A nanobody against general stress protein CsbD

The target is general stress protein CsbD from Chitinophagaceae, possibly a single domain of it. The site is a helical surface combining exposed hydrophobic side chains with polar and charged ones. All structures and outcomes here are model predictions, and experiments might show otherwise.

Target sequence: MKKDLWKLDIEQLQTLYRDENKELENRLLSGSSWEDVSDLRHQIGELSTVIYKKLNASHFDHPAEKSRRNE

Starting nanobody: QVQLQESGGGLVQAGGSLRLSCAASGTIDSIYSMGWYRQAPGKEREFVATIPNLGITNYADSVKGRFTISRDNAKNTVYLQMNSLKPEDTAVYYCAVITISSRYSGKAGPYWGQGTQVTVSS

Backbone model:
Amino acid sequence: MKKDLWKLDIEQLQTLYRDENKELENRLLSGSSWEDVSDLRHQIGELSTVIYKKLNASHFDHPAEKSRRNE
Amino acid sequence: QVQLQESGGGLVQAGGSLRLSCAASGTIDSIYSMGWYRQAPGKEREFVATIPNLGITNYADSVKGRFTISRDNAKNTVYLQMNSLKPEDTAVYYCAVITISSRYSGKAGPYWGQGTQVTVSS
């Protein structure tokens, strides 16, 4: 569970993504297999998910929520 | 299995622009990342820019704001637009392609172009 990623802002997340993806690319270009980088690949995938959701969250917090809400 | 065709290098005066292209062909399942690296005489090859399939680009600090990487996934082609060129940018520029998996060996297989010379005169 990566709760700390959700606390980072978009600039921090993109910086972390760039650093980790550069490391992944360097290892693959140096002869590592996809299996050798599986933990890094998983972490990059989680970063990508959080980035995508944060970039799109402001577009979905609007009137549609009122139309389907019942409390 | 993957062939890379680079183009766009040459001689240019400082302050000028060049656009590099690198087209990947052959047996390609899918491409994780495409990028550019460069090597000046007597120096180790250095990172310039990459664009992974998710599109979050990365640049070396020395080229940020001057170089722009892009890719056309339908053509398996990566571009490097180089503006405001400096003599320090003089190098052989190499295209690199990482495929998502090598189903036959478990390796991503680095695929490198043969390089294209960029020379920036002062």

Numbering is sequential along each chain, with no antibody scheme. Initially, the binder's CDR1 hydrogen-bonds to target Asn21 and Glu25, CDR2 meets Tyr17, Arg18 and Glu25, and CDR3 covers Glu25, Leu28, Leu29 and Trp34. Framework residues touch target Lys22 and Leu29. Every mutation is in the binder, and each trial is compared with the baseline, the best design so far.

Trial 1. Valine goes in place of Ile100, a CDR3 residue that grazes target Trp34 and Arg41. Predicted binding is essentially unchanged, and the baseline stays. Valine keeps both faint contacts, suggesting that the missing methyl group does little. Elsewhere, binder Leu54 reaches target Ser48.

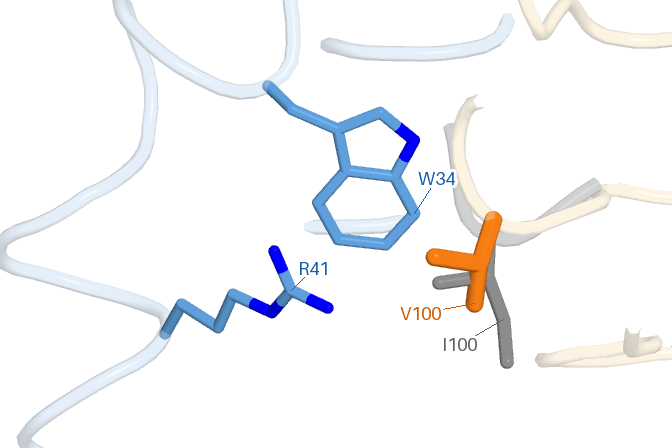
Valine in place of Ile100 near target Trp34 and Arg41, with the old side chain gray, the new one orange and target residues blue. Dashes in these pictures mark polar contacts in a single prediction; some don't hold up in repeat predictions, and the text doesn't count them.

Trial 2. CDR3 takes glycine in place of Ser105 and serine in place of Gly109, neither of which touches the target consistently. The pair is predicted to strengthen binding and joins the baseline. The new residues also lack steady contacts, but binder Ala96 now meets target Leu29, while binder Tyr32 and Thr99 lose their packing and backbone hydrogen bond, respectively, with target Trp34. Moving a flexible glycine may reshape the loop, though the contacts do not explain the gain.

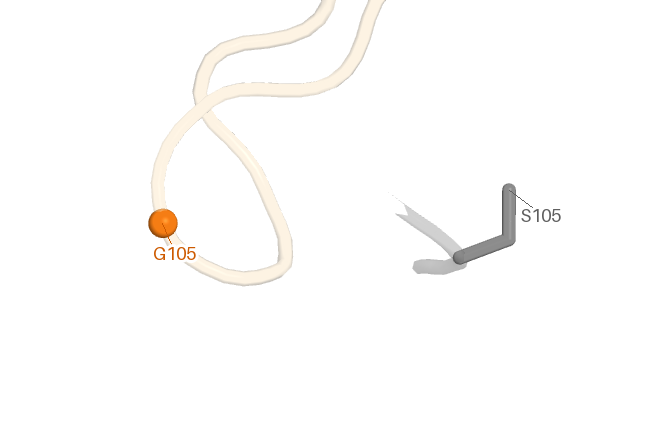
Glycine in place of Ser105, with the old binder laid onto the new pose and no target residue close enough to draw.

Trial 3. CDR2 receives serine in place of Ile56, which lies against target Gln14, Tyr17 and Arg18, and glutamine in place of Thr57, whose backbone hydrogen-bonds to Arg18. The variant underperforms badly in silico and is dropped. No reliable binding mode emerges. Losing isoleucine's hydrophobic cover is a plausible cause, but the two mutations cannot be separated.

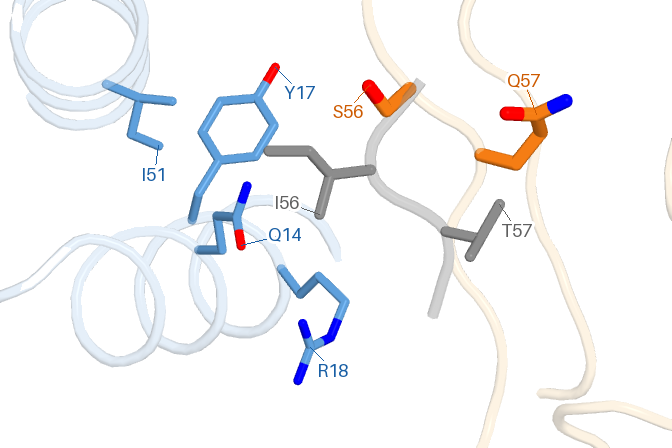
Serine in place of Ile56 and glutamine in place of Thr57, near target Gln14, Tyr17, Arg18 and Ile51.

Trial 4. This trial puts histidine in place of Leu54, isoleucine in place of Asn58 and leucine in place of Pro110. The old residues respectively touch target Tyr17, hydrogen-bond to the backbone of Arg18, and rest on Leu28 and Leu29. The combination is expected to hurt greatly and is discarded. The complex becomes uncertain. Isoleucine cannot supply asparagine's side-chain hydrogen bond, although either other mutation could contribute.

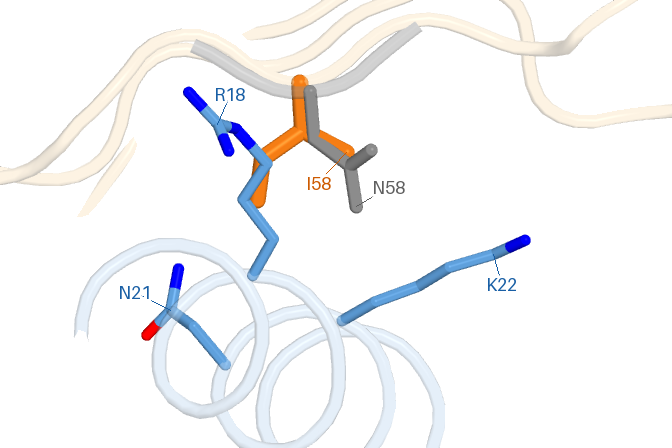
Isoleucine in place of Asn58, laid onto the earlier pose near target Arg18, Asn21 and Lys22.

Trial 5. CDR3 gets proline in place of Ile98, which nestles against target Glu25, Leu28 and Leu29. This is predicted to weaken binding sharply, so isoleucine stays. The model cannot place the binder confidently. Proline restricts the backbone and offers less reach, probably spoiling the fit against the two leucines.

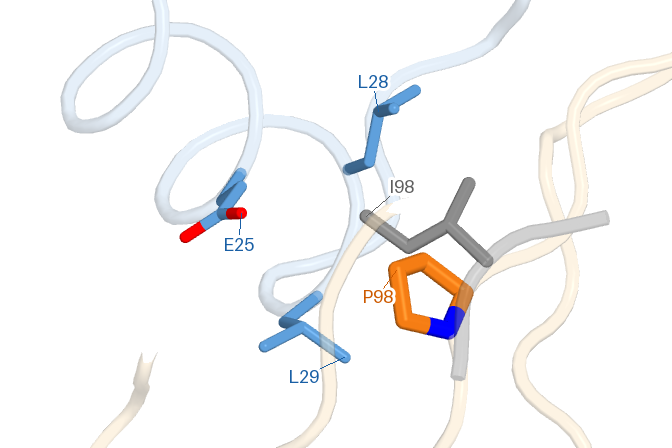
Proline in place of Ile98, near target Glu25, Leu28 and Leu29.

Trial 6. The mutation is isoleucine in place of Leu54, a CDR2 residue resting on target Tyr17. It outperforms the baseline in silico and is carried forward. The contact partner is still Tyr17. Branching closer to the backbone may fit the aromatic ring better or steady the loop.

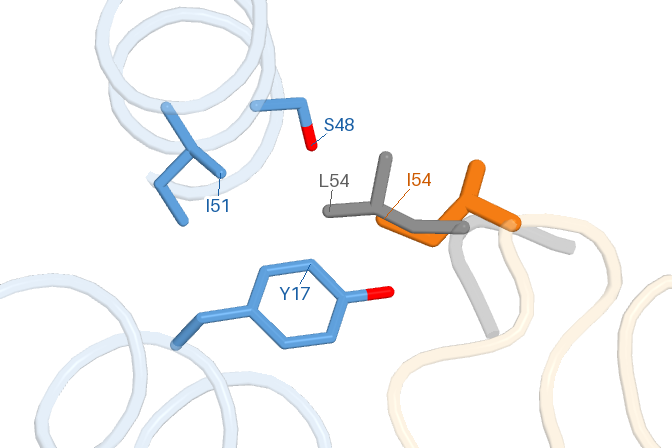
Isoleucine in place of Leu54, near target Tyr17, Ser48 and Ile51.

Trial 7. CDR2 takes glutamate in place of Thr50, which touches and hydrogen-bonds to target Glu25. A large loss of binding is predicted, and threonine is retained. No dependable pose remains. The likely problem is that a small hydrogen-bond donor gives way to a longer, negatively charged side chain facing another carboxylate.

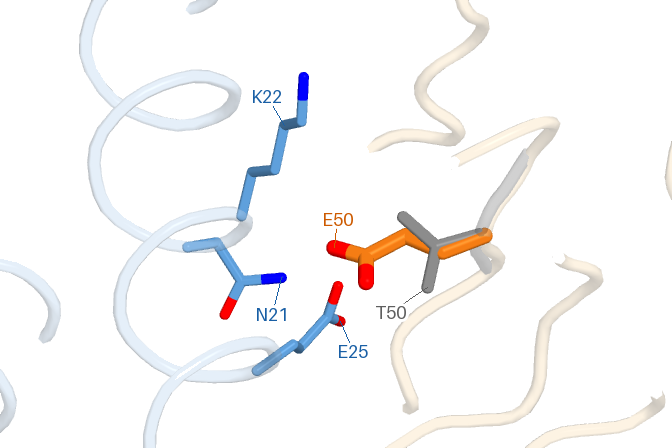
Glutamate in place of Thr50, laid onto the earlier pose near target Asn21, Lys22 and Glu25.

Trial 8. CDR3 receives valine in place of Ile100, serine in place of Lys107 and alanine in place of Pro110. At this point Ile100 lies against target Trp34, Lys107 brushes it, and Pro110 meets Leu28 and Leu29. Together the mutations are expected to help, and all enter the baseline. Both Trp34 contacts persist, while alanine touches only Leu29. Smaller side chains may let the loop settle more easily. Valine alone was neutral in an earlier background, but no single mutation can be credited here.

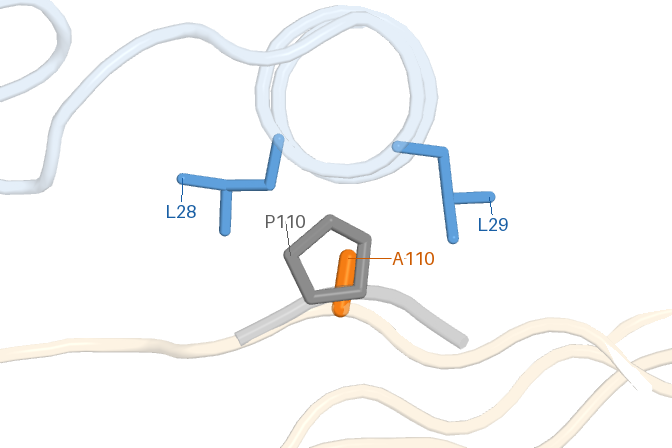
Alanine in place of Pro110, near target Leu28 and Leu29.

Trial 9. The variant has tyrosine in place of Ser33, a CDR1 hydrogen-bond partner of target Glu25, and aspartate in place of Ile56, which now covers target Tyr17, Arg18 and Ile51. It falls far below the baseline in silico and is set aside. Its placement is unresolved. Tyrosine may crowd Glu25, while aspartate, despite the nearby arginine, brings charge into a largely hydrophobic contact.

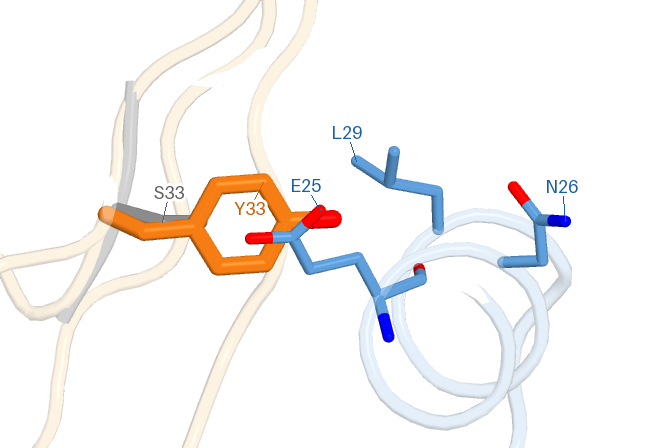
Tyrosine in place of Ser33, laid onto the earlier pose near target Glu25, Asn26 and Leu29.

Trial 10. Phenylalanine goes in place of Tyr32, which hydrogen-bonds to target Asn21 and touches Leu24, along with aspartate in place of Ile98, beside target Glu25, Leu28 and Leu29. The pair is predicted to weaken binding severely and is not kept. The model finds no convincing arrangement. Phenylalanine lacks the hydrogen-bonding hydroxyl, and aspartate would sit between leucines and a like charge, so either could be responsible.

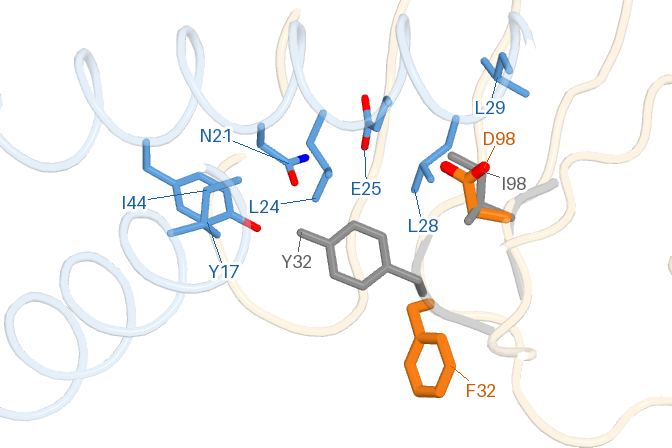
Phenylalanine in place of Tyr32 and aspartate in place of Ile98, laid onto the earlier pose near target Asn21, Leu24, Glu25, Leu28 and Leu29.

Trial 11. The mutations are threonine in place of Ser33, phenylalanine in place of Pro52 and valine in place of Ser107. The old residues respectively hydrogen-bond to target Glu25, rest on Tyr17 and skim Trp34. The set is expected to hurt substantially, leaving the baseline as it is. There is no trustworthy pose. Threonine keeps a hydroxyl, but its extra methyl or the much larger phenylalanine may not fit.

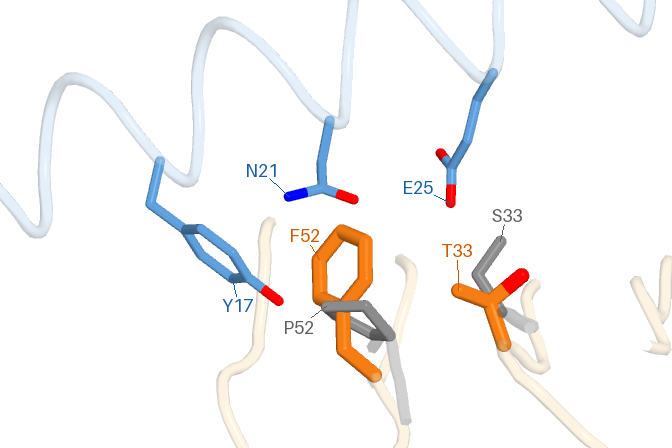
Phenylalanine in place of Pro52 and threonine in place of Ser33, near target Tyr17, Asn21 and Glu25.

Trial 12. This trial combines alanine in place of Ser33, threonine in place of Ser107 and leucine in place of Ala108. Ser33 bonds to target Glu25, Ser107 grazes Trp34, and Ala108 sits against Leu28 and Trp34. In silico the variant underperforms by a wide margin and is abandoned. Its docking is uncertain. Alanine removes a hydrogen-bond donor, and leucine may overfill the space beside Trp34.

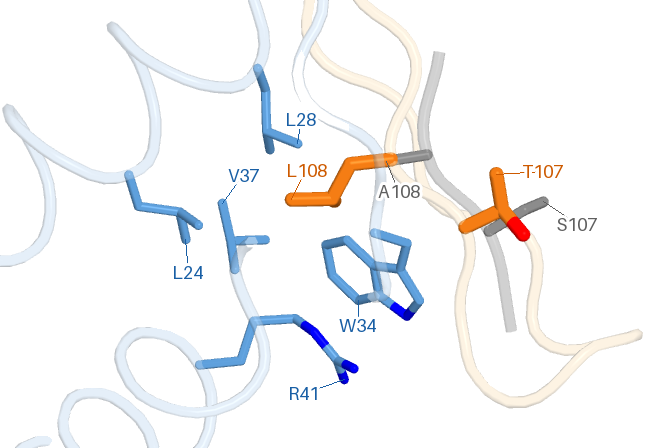
Leucine in place of Ala108 and threonine in place of Ser107, laid onto the earlier pose near target Leu24, Leu28 and Trp34.

Trial 13. CDR3 gets isoleucine in place of Ser107, at the fringe of target Trp34. Predicted binding holds level, and serine stays. Isoleucine makes the same glancing contact. This tolerance suggests that the losses in trials 11 and 12 arise mainly from their other mutations.

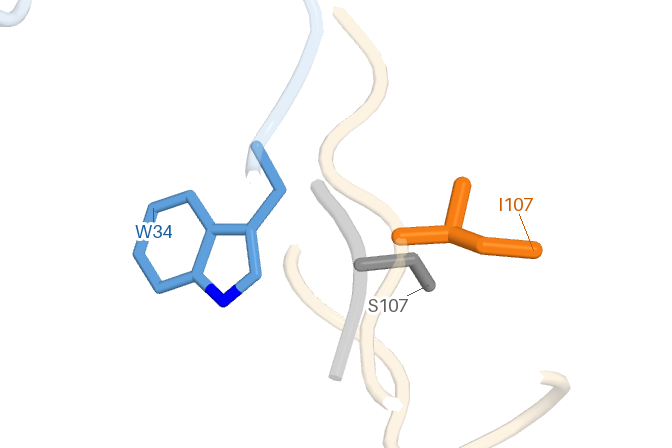
Isoleucine in place of Ser107, near target Trp34.

Trial 14. The binder takes tyrosine in place of Ile54, tyrosine in place of Asn58 and methionine in place of Ile98. The old residues respectively touch target Tyr17, bond to the Arg18 backbone, and lie against Glu25, Leu28 and Leu29. These mutations are predicted to weaken binding greatly and are dropped. No clear binding mode survives. Two new rings may crowd CDR2, and methionine lacks isoleucine's branched shape, but their effects are not separable.

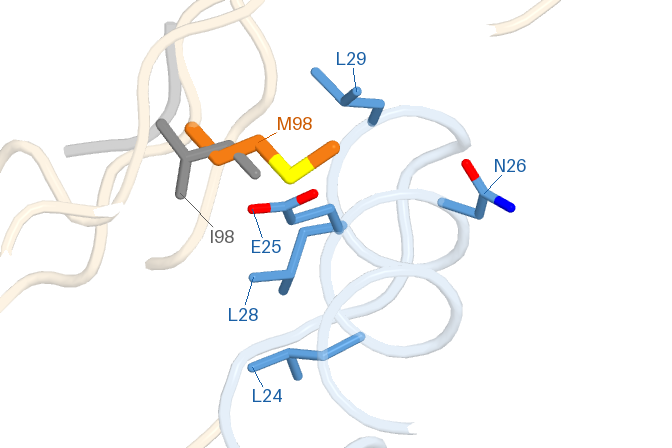
Methionine in place of Ile98, laid onto the earlier pose near target Glu25, Leu28 and Leu29.

Trial 15. Leucine goes in place of Ile98, against target Glu25, Leu28 and Leu29. This is expected to hurt, so the baseline stands. Leucine reaches all three partners, but binder Ser33 no longer packs against Glu25. Together with the proline result, this suggests that the position depends on isoleucine's shape as well as its hydrophobicity.

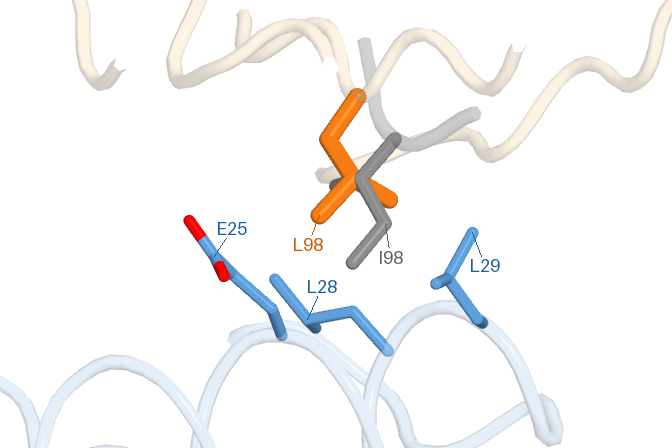
Leucine in place of Ile98, near target Glu25, Leu28 and Leu29.

Trial 16. The variant has leucine in place of Tyr32, which bonds to target Asn21 and touches Leu24, and serine in place of Gly106, which brushes Trp34. It underperforms heavily in silico and is not adopted. Leucine contacts target Trp34 instead, serine skims Trp34 and Glu35, and binder Thr57 loses its backbone hydrogen bond to target Arg18. Losing the Asn21 anchor may shift the binder, though the serine could also matter.

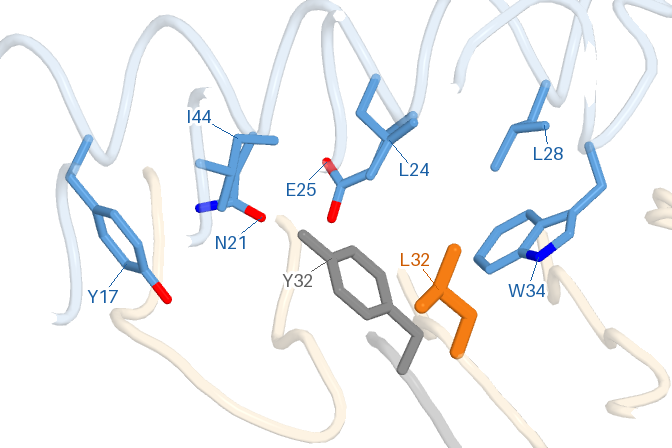
Leucine in place of Tyr32, near target Tyr17, Asn21, Leu24 and Trp34.

The best design is the baseline from trial 8, carrying Ile54, Val100, Gly105, Ser107, Ser109 and Ala110. It is predicted to bind far better than the start, with a confidently modelled interface.

Final nanobody: QVQLQESGGGLVQAGGSLRLSCAASGTIDSIYSMGWYRQAPGKEREFVATIPNIGITNYADSVKGRFTISRDNAKNTVYLQMNSLKPEDTAVYYCAVITVSSRYGGSASAYWGQGTQVTVSS

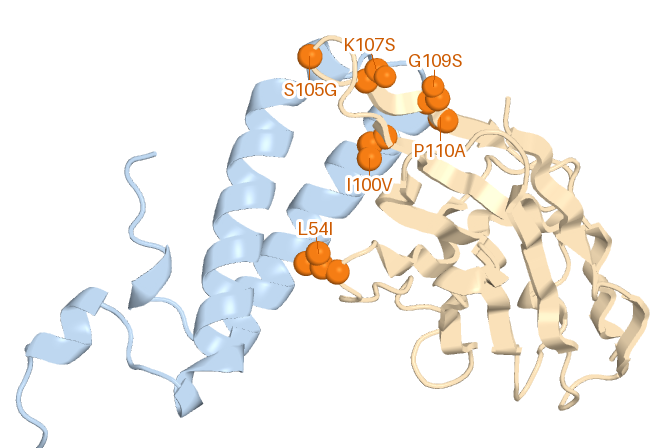
The whole final complex, with the target pale blue, the binder pale orange and side chains that differ from the start as orange spheres.

The predictions favor a binder that offers small hydroxyl side chains, Ser33 and Thr50, to target Glu25, and fits Ile98 against target Leu28 and Leu29. Binder Tyr37, Ala96, Ala110 and Trp112 surround Leu29, while the compact Val100 and Ala108 meet target Trp34. Target Tyr17 is best served by the nonpolar Pro52, Ile54 and Ile56. Binder Tyr32 supplies a hydrogen bond to target Asn21, and Asn58 and the Thr57 backbone hold target Arg18.

The predictions argue against negative charge facing Glu25 and against reshaping Ile98, even to leucine. Less certainly, since these mutations come in combinations, they disfavor polar residues at binder position 56, added bulk at 33, 52, 54, 58 or 108, and loss of the hydrogen bonds from 32, 33 and 58. Binder position 107 appears permissive, and the modelled gains come from modest changes around an intact core.